Client: The target is a response regulator from Balneolaceae: MNVLIIEDDKVLALLLSKMVERLDYHVLGTYAKGSDAIDKAQELTPDLVLMDIMLEDDIDGIEATIEFQKNNKTSKVIYITGNSDSYNRERANSTEYVDYLVKPISLDDLKKSIQKIN

The starting design is an antibody Fv: VH: EVQLVQSGAEVKKPGESLKISCKGSGYKFTLYFIGWVRQMPGKGLEWMGDINLFLSEITYSEKFKVQVTISADKSISTAYLQWSSLKASDTAMYYCARLKQISGSPHNQVSMYWGQGTLVTVSS VL: DIVMTQTPLSLSVTPGQPASISCRSSQSLVDSDGDILLHWYLQKPGQSPQLLIYKASKRYSGVPDRFSGSGSGTDFTLKISRVEAEDVGVYYCSQTLQYPITFGQGTKVEIK

The predicted pose of the binder on its target:
């Protein structure tokens, strides 16, 4: 399973990469910008995108997901975000996603969420 | 590219109504907030309020709450600022801005993009 | 309401020289996540405001690295390491920790 990580906190991006590798999956890359998420999801066609909502540029994770899903129908999305409010949850519901995980998350939380893909 | 285009300058008399517009393009209009900022001649910036376009929720500054109405037409990607009865003291530049959440609470927004401004002149 | 106080209100600078603008808030701008909800805008003559710095120290995309922000709690500083002619305008600090959103009075930067 090839995984793309979209997270603007470098420490957390590294932690997520290690969790993914601990589960015997492959990290294609980590990116901090919504514009990179769009470009890389299209270019790399990952099996899974771990998507934060608040990102470094003017494009947030919800908009990035909407945009890349126009042309990429196969990549799955799990949101991993610090935001538990109805504004962000309802915006996520306008996209196709597997799960919505609120930070902090454990390796077990990630594992259980990925198991929902199948 | 993200653009906010505001309606043109207005010259009005006290007591008249006015509705000015802010049209967003180059992004998903309903995903973000639109904020309104006043700048009186030779003065600084004052936040008037904002609208959460996804939830259709409006927050006003108490100073402006009874003076203006914030609204939007999502079908044409346009936000509005409206007065029912203008005063001479409403003479100012009015900006719209597209906001982006930058912290854990939805109200923690920054003004990423700004419209060109609408000059409103109210004089007898 | 959180009051934002800028000093100086006006600043005249020789091109190529540094400039420093202070902003003080009436209460801490640190949120529960540890983020600093203080931002800087520049309004050039005849233009709309533009974002320069957010969260006290983060440069917005396309902002030259001669601009830097610092501070925490209630005391913040915007620095321009070498002022250029294009940096002329009014600089505003703003807080977004809580409603109502508030701005400082502005600091007008001019070239000598």
């Amino acid at each position: 399973m090839n995984v793309l990580i979209i997270e603007d906190d470098k420490v957390l991006a590294l932690l997520l990469s290690k969790m993914v590798e601990r589960l015997d999956y492959h990290v294609l890359g980590t990116y901090a910008k919504g514009s990179d998420a769009i470009d890389k999801a299209q270019e790399l066609t990952p099996d899974l995108v771990l998507m934060d909502i608040m990102l470094e540029d003017d494009i947030d994770g919800i908009e990035a997901t909407i945009e890349f899903q126009k042309n990429n129908k196969t990549s799955k999305v799990i949101y991993i975000t610090g935001n538990s409010d109805s504004y962000n949850r309802e915006r996520a519901n306008s996209t196709e996603y597997v799960d919505y995980l609120v930070k902090p998350i454990s390796l077990d939380d990630l594992k259980k969420s990925i198991q929902k893909i199948n | 590219e993200v653009q906010l285009v505001q309606s043109g300058a207005e010259v009005k008399k006290p007591g008249e109504s006015l509705k000015i517009s802010c049209k967003g393009s180059g992004y998903k209009f309903t995903l973000y907030f639109i904020g309104w900022v006043r700048q009186m001649p030779g003065k600084g910036l004052e936040w008037m309020g904002d609208i959460n376009l996804f939830l259709s929720e409006i927050t006003y500054s108490e100073k402006f709450k009874v003076q203006v109405t914030i609204s939007a037409d999502k079908s044409i990607s346009t936000a509005y600022l409206q007065w029912s009865s203008l005063k001479a003291s409403d003479t100012a530049m009015y900006y719209c801005a597209r906001l982006k959440q930058i912290s854990g609470s939805p109200h923690n927004q920054v003004s990423m993009y700004w419209g060109q401004g609408t000059l409103v002149t109210v004089s007898s | 309401d959180i009051v934002m106080t800028q000093t100086p209100l006006s600043l005249s600078v020789t091109p190529g020289q540094p400039a420093s603008i202070s902003c003080r808030s009436s209460q801490s701008l640190v949120d529960s996540d540890g983020d600093i909800l203080l931002h800087w805008y520049l309004q050039k003559p005849g233009q709309s405001p533009q974002l320069l710095i957010y969260k006290a120290s983060k440069r917005y995309s396309g902002v030259p690295d001669r601009f830097s922000g610092s501070g925490s709690g209630t005391d913040f500083t915007l620095k321009i390491s070498r002022v250029e002619a294009e940096d002329v305008g009014v600089y505003y600090c703003s807080q977004t920790l809580q409603y109502p959103i508030t701005f400082g009075q502005g600091t007008k930067v001019e070239i000598k």

How does it sit?

Consultant: Every structure and binding effect here is computed, not measured. Numbering is sequential along each chain, with HC and LC marking the antibody's heavy and light chains.

HC Phe33, Asn52, Phe54, Leu55 and Pro106 gather around target Tyr87. HC Tyr32, Arg98, Lys100 and Tyr113 hydrogen-bond to an acidic stretch running from target Leu55 to Glu63.

Client: Would changing HC phenylalanine 54 to tryptophan and HC serine 103 to tryptophan be worthwhile?

Consultant: No, predicted binding declines sharply. HC Phe54 rests against target Tyr87, Glu90 and Arg91, while HC Ser103 only grazes target Met54 and Asn83. With both tryptophans, the antibody has no reliable placement. Crowding is plausible, but neither change can be blamed individually.

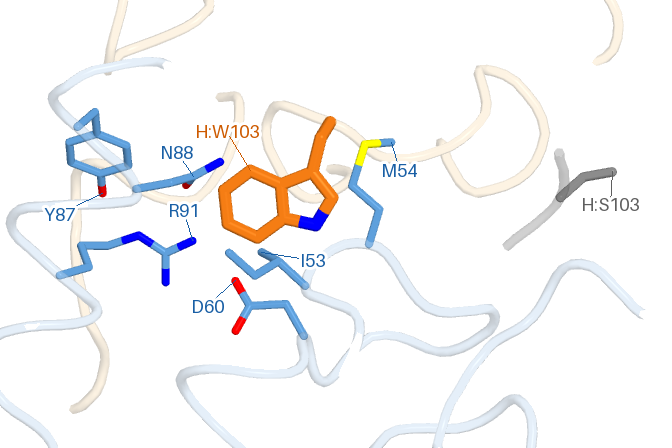
HC serine 103 to tryptophan, with the old side chain gray, the new one orange, and target residues including Met54, Tyr87 and Asn88 blue. Each close-up shows one of several predicted models, with close polar atoms joined by dashes; the text goes by what most predictions agree on, which may be fewer bonds.

Client: Does HC tyrosine 32 to isoleucine reduce the hold on the target?

Consultant: Yes, the predicted hold is greatly reduced. The tyrosine hydrogen-bonds to target Glu63 and the backbone of Asp60. Isoleucine's side chain can do neither, which may explain why no convincing pose emerges.

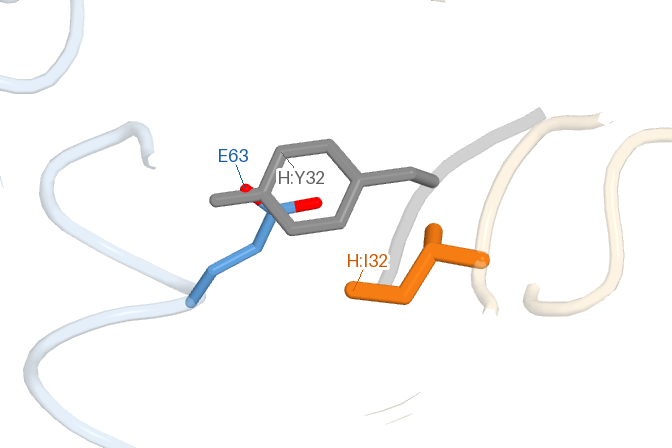
HC tyrosine 32 to isoleucine, beside target Glu63.

Client: Tell me whether binding rises after HC lysine 28 to threonine plus HC leucine 31 to phenylalanine.

Consultant: No, it is predicted to fall steeply. Both original residues touch target Glu63, and HC Leu31 also meets target Ile66 and bonds through its backbone to Tyr87 and Arg91. The variant's placement is too uncertain to show which change does the damage.

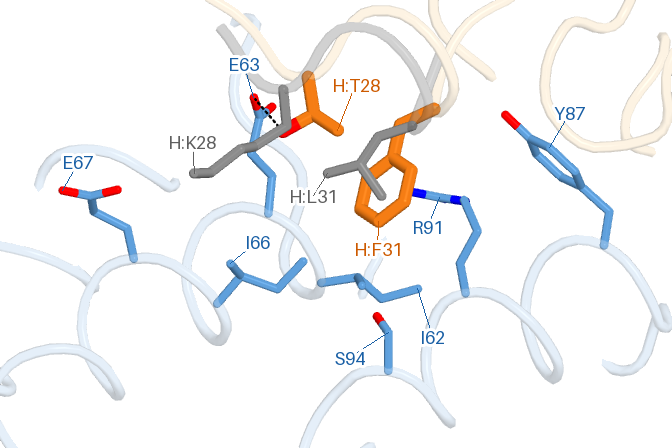
HC lysine 28 to threonine and leucine 31 to phenylalanine, with target Glu63, Ile66, Tyr87 and Arg91.

Client: Will HC serine 103 to lysine let the antibody engage more strongly?

Consultant: No, about as strongly in the prediction. Like serine, lysine merely brushes target Met54 and Asn83. Elsewhere, HC Met112 replaces HC Lys100 in packing against target Asp58. The starting design remains the running best.

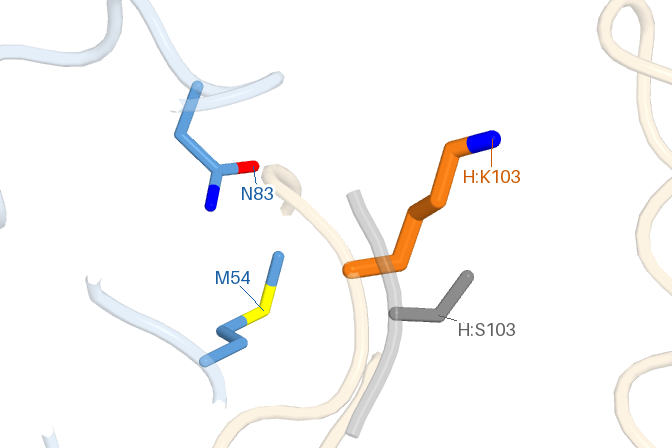
HC serine 103 to lysine, near target Met54 and Asn83.

Client: Would HC leucine 55 to phenylalanine with HC lysine 100 to arginine be worth keeping?

Consultant: No, computed binding drops a long way. HC Leu55 leans on target Tyr87, and HC Lys100 hydrogen-bonds to the backbone of target Leu55 and Asp57. The replacements keep similar chemistry but are bigger, so shape may matter. Without a trustworthy pose, the cause stays open.

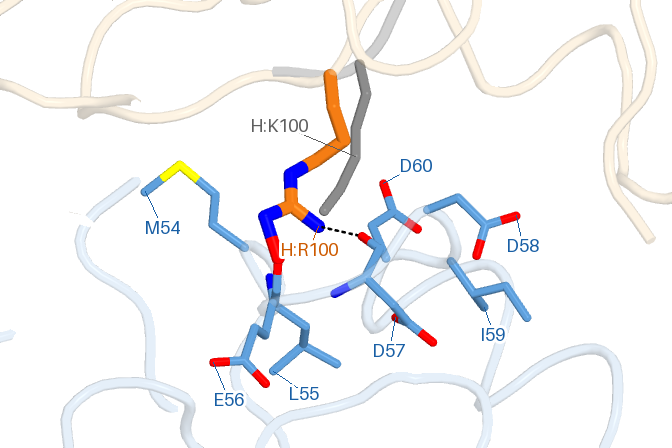
HC lysine 100 to arginine, beside the target loop from Met54 to Asp60.

Client: Does HC phenylalanine 54 to isoleucine loosen the hold?

Consultant: No, the modelled hold becomes firmer, making this the running best. Isoleucine meets the same target residues: Tyr87, Glu90 and Arg91. HC Lys100 gains a salt bridge to target Glu63 and a hydrogen bond to the Asp58 backbone. HC Leu31 now lies against target Arg91, though it and HC Lys28 lose Glu63. The smaller side chain may let the interface settle differently.

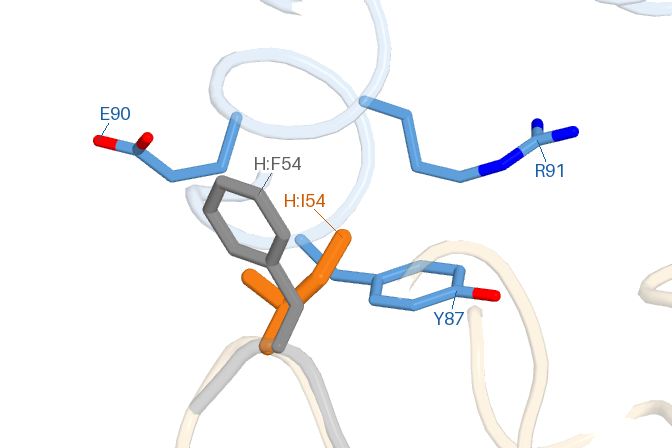
HC phenylalanine 54 to isoleucine, with target Tyr87, Glu90 and Arg91.

Client: With that carried forward, does binding rise after HC glycine 104 to leucine?

Consultant: No, predicted binding stays flat. Leucine keeps the backbone hydrogen bond to target Asn83 and adds packing against Gly82 and Asn83, without evident benefit. The running best keeps glycine.

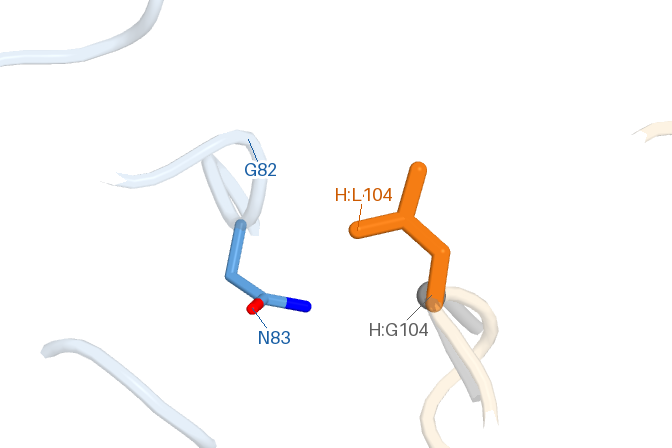
HC glycine 104 to leucine, beside target Gly82 and Asn83.

Client: Will HC tyrosine 32 to arginine make it engage more strongly?

Consultant: Yes, more strongly, as computed. Tyrosine at this stage contacts only target Glu63. Arginine forms salt bridges with target Asp58, Asp60 and Glu63, and hydrogen-bonds to the Asp58 backbone. Placing a positive charge among these carboxylates apparently outweighs repulsion from nearby target Arg91. HC Arg98 also gains a bridge to target Asp58, while HC Lys100 loses its bridge to Glu63. The change joins the running best.

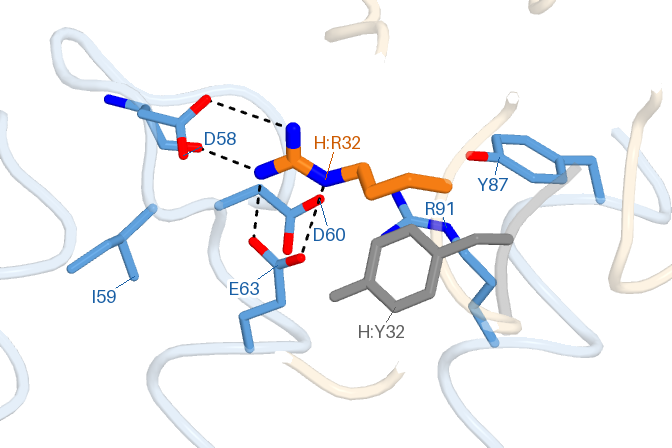
HC tyrosine 32 to arginine, with target Asp58, Asp60, Glu63 and Arg91.

Client: If HC arginine 32 to histidine were adopted, would it be worth keeping?

Consultant: No, expected binding declines. Histidine makes a hydrogen bond to target Glu63 but none of arginine's salt bridges. Shorter and mostly uncharged, it probably cannot span the acidic cluster. Arginine stays.

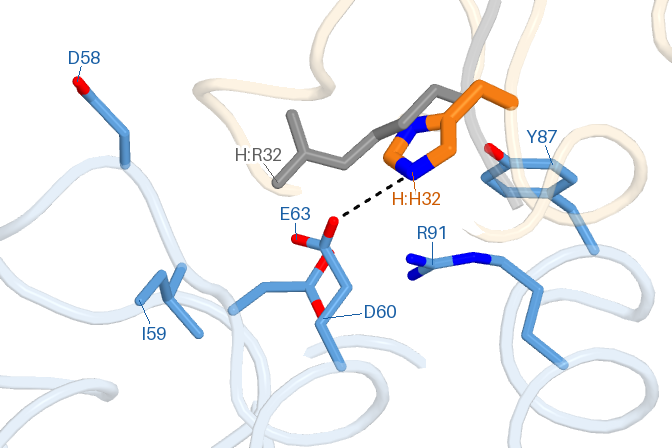
HC arginine 32 to histidine, with target Asp58, Asp60 and Glu63.

Client: Does HC leucine 55 to glutamate weaken the hold?

Consultant: Yes, the predicted hold is reduced, so leucine stays. Both side chains lie against target Ser86 and Tyr87, and glutamate adds a hydrogen bond to Ser86. The contacts alone don't explain the loss, though partly burying a charge may carry a cost.

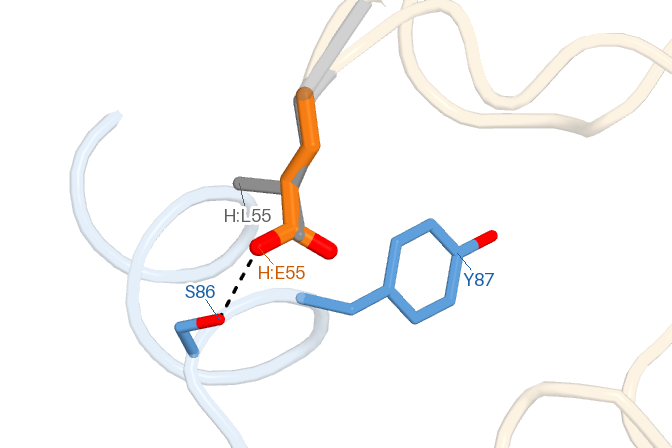
HC leucine 55 to glutamate, beside target Ser86 and Tyr87.

Client: Does binding rise with HC glycine 104 to leucine and HC proline 106 to isoleucine together?

Consultant: Yes, it rises in the prediction, and both enter the running best. HC Leu104 nestles against target Met54 and Gly82, giving up the backbone bond to Asn83. HC Ile106 covers target Asp85 and Tyr87, as proline does. Leucine alone makes little difference on an earlier background, so removing proline may free the loop to seat it, but no variant isolates the isoleucine.

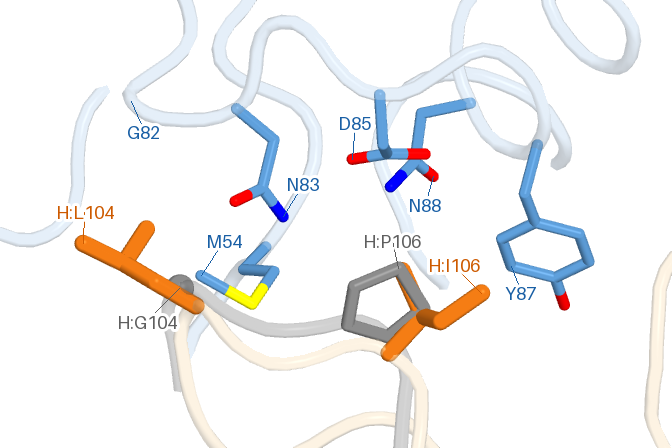
HC glycine 104 to leucine and proline 106 to isoleucine, with target Met54, Gly82, Asp85 and Tyr87.

Client: Will HC lysine 28 to proline strengthen engagement?

Consultant: No, modelled engagement is about the same, and the change is not kept. Lysine now only skims target Ile66 and Ser94. Proline sits against Ile66, while HC Tyr113 loses its packing with target Asp58.

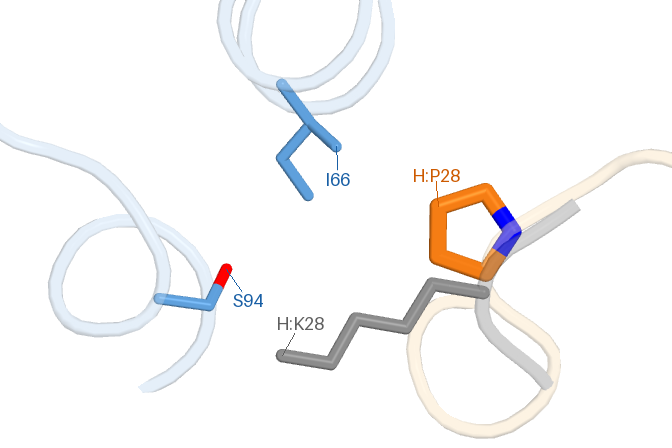
HC lysine 28 to proline, near target Ile66 and Ser94.

Client: Would HC leucine 55 to glutamate be worth adopting on this running best?

Consultant: Not especially; predicted binding barely changes. Glutamate keeps the contact with target Tyr87 and again hydrogen-bonds to Ser86. This time HC Arg98 gains a salt bridge to target Glu63, perhaps offsetting a cost. The same change can fare differently on different backgrounds. Leucine remains.

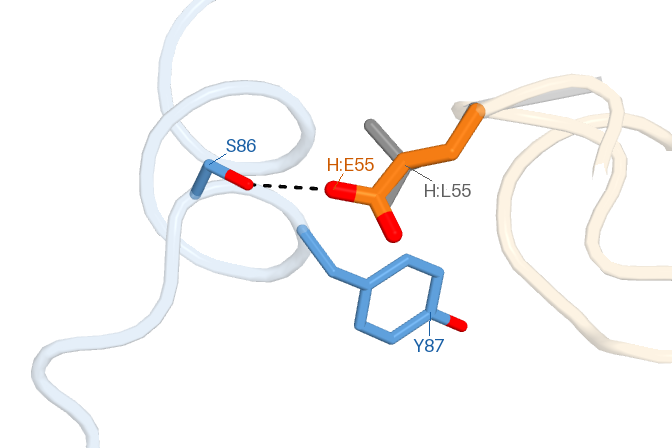
HC leucine 55 to glutamate, with target Ser86 and Tyr87.

Client: Does HC lysine 100 to leucine reduce the hold?

Consultant: Yes, the computed hold is far weaker. Lysine hydrogen-bonds to the backbone of target Asp57, whereas leucine finds no lasting contact. HC Arg32 and Arg98 lose their bridges to target Asp58, and HC Gln101 leaves target Met54. New hydrogen bonds from HC Tyr113 and LC Tyr60 to target Asp58, and a bridge from HC Arg98 to target Glu63, don't compensate. Lysine seems to help align the acidic loop with its partners.

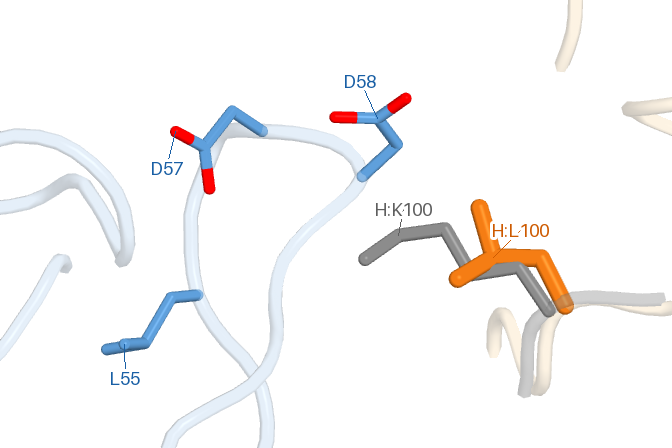
HC lysine 100 to leucine, beside target Leu55, Asp57 and Asp58.

Client: Which design is best overall?

Consultant: The one carrying HC Arg32, Ile54, Leu104 and Ile106. It is predicted to bind far better than the start, with a confidently modelled interface: VH: EVQLVQSGAEVKKPGESLKISCKGSGYKFTLRFIGWVRQMPGKGLEWMGDINLILSEITYSEKFKVQVTISADKSISTAYLQWSSLKASDTAMYYCARLKQISLSIHNQVSMYWGQGTLVTVSS VL: DIVMTQTPLSLSVTPGQPASISCRSSQSLVDSDGDILLHWYLQKPGQSPQLLIYKASKRYSGVPDRFSGSGSGTDFTLKISRVEAEDVGVYYCSQTLQYPITFGQGTKVEIK

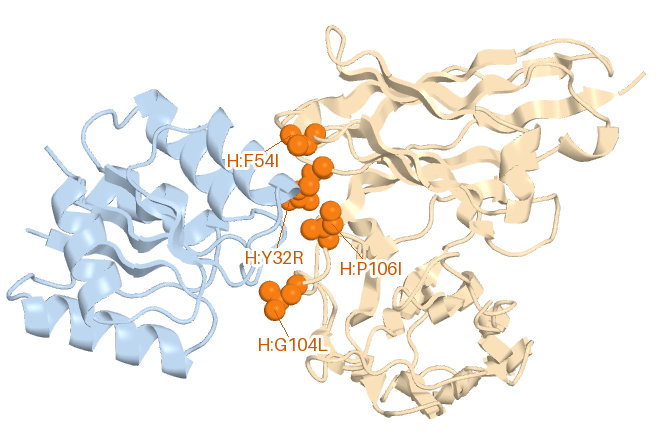
The final complex, with the target pale blue, the antibody pale orange, and side chains that differ from the start as orange spheres.

Client: What does this target want from a binder?

Consultant: The predictions favor positive charge facing target Asp58, Asp60 and Glu63: arginine at HC 32, supported by HC Arg98, with HC Lys100 bonding to the loop's backbone.

Around target Tyr87, they favor medium-sized hydrophobic side chains at HC 31, 54, 55 and 106, alongside HC Phe33 and Asn52. HC Leu104, favored together with Ile106, joins HC Gln101 against target Met54. HC 28 and 103 look peripheral.

They argue against isoleucine or histidine at HC 32 and leucine at HC 100, and glutamate at HC 55 is neutral at best. Paired changes that introduce large aromatic rings all fare badly, though the rings alone are not shown to be responsible.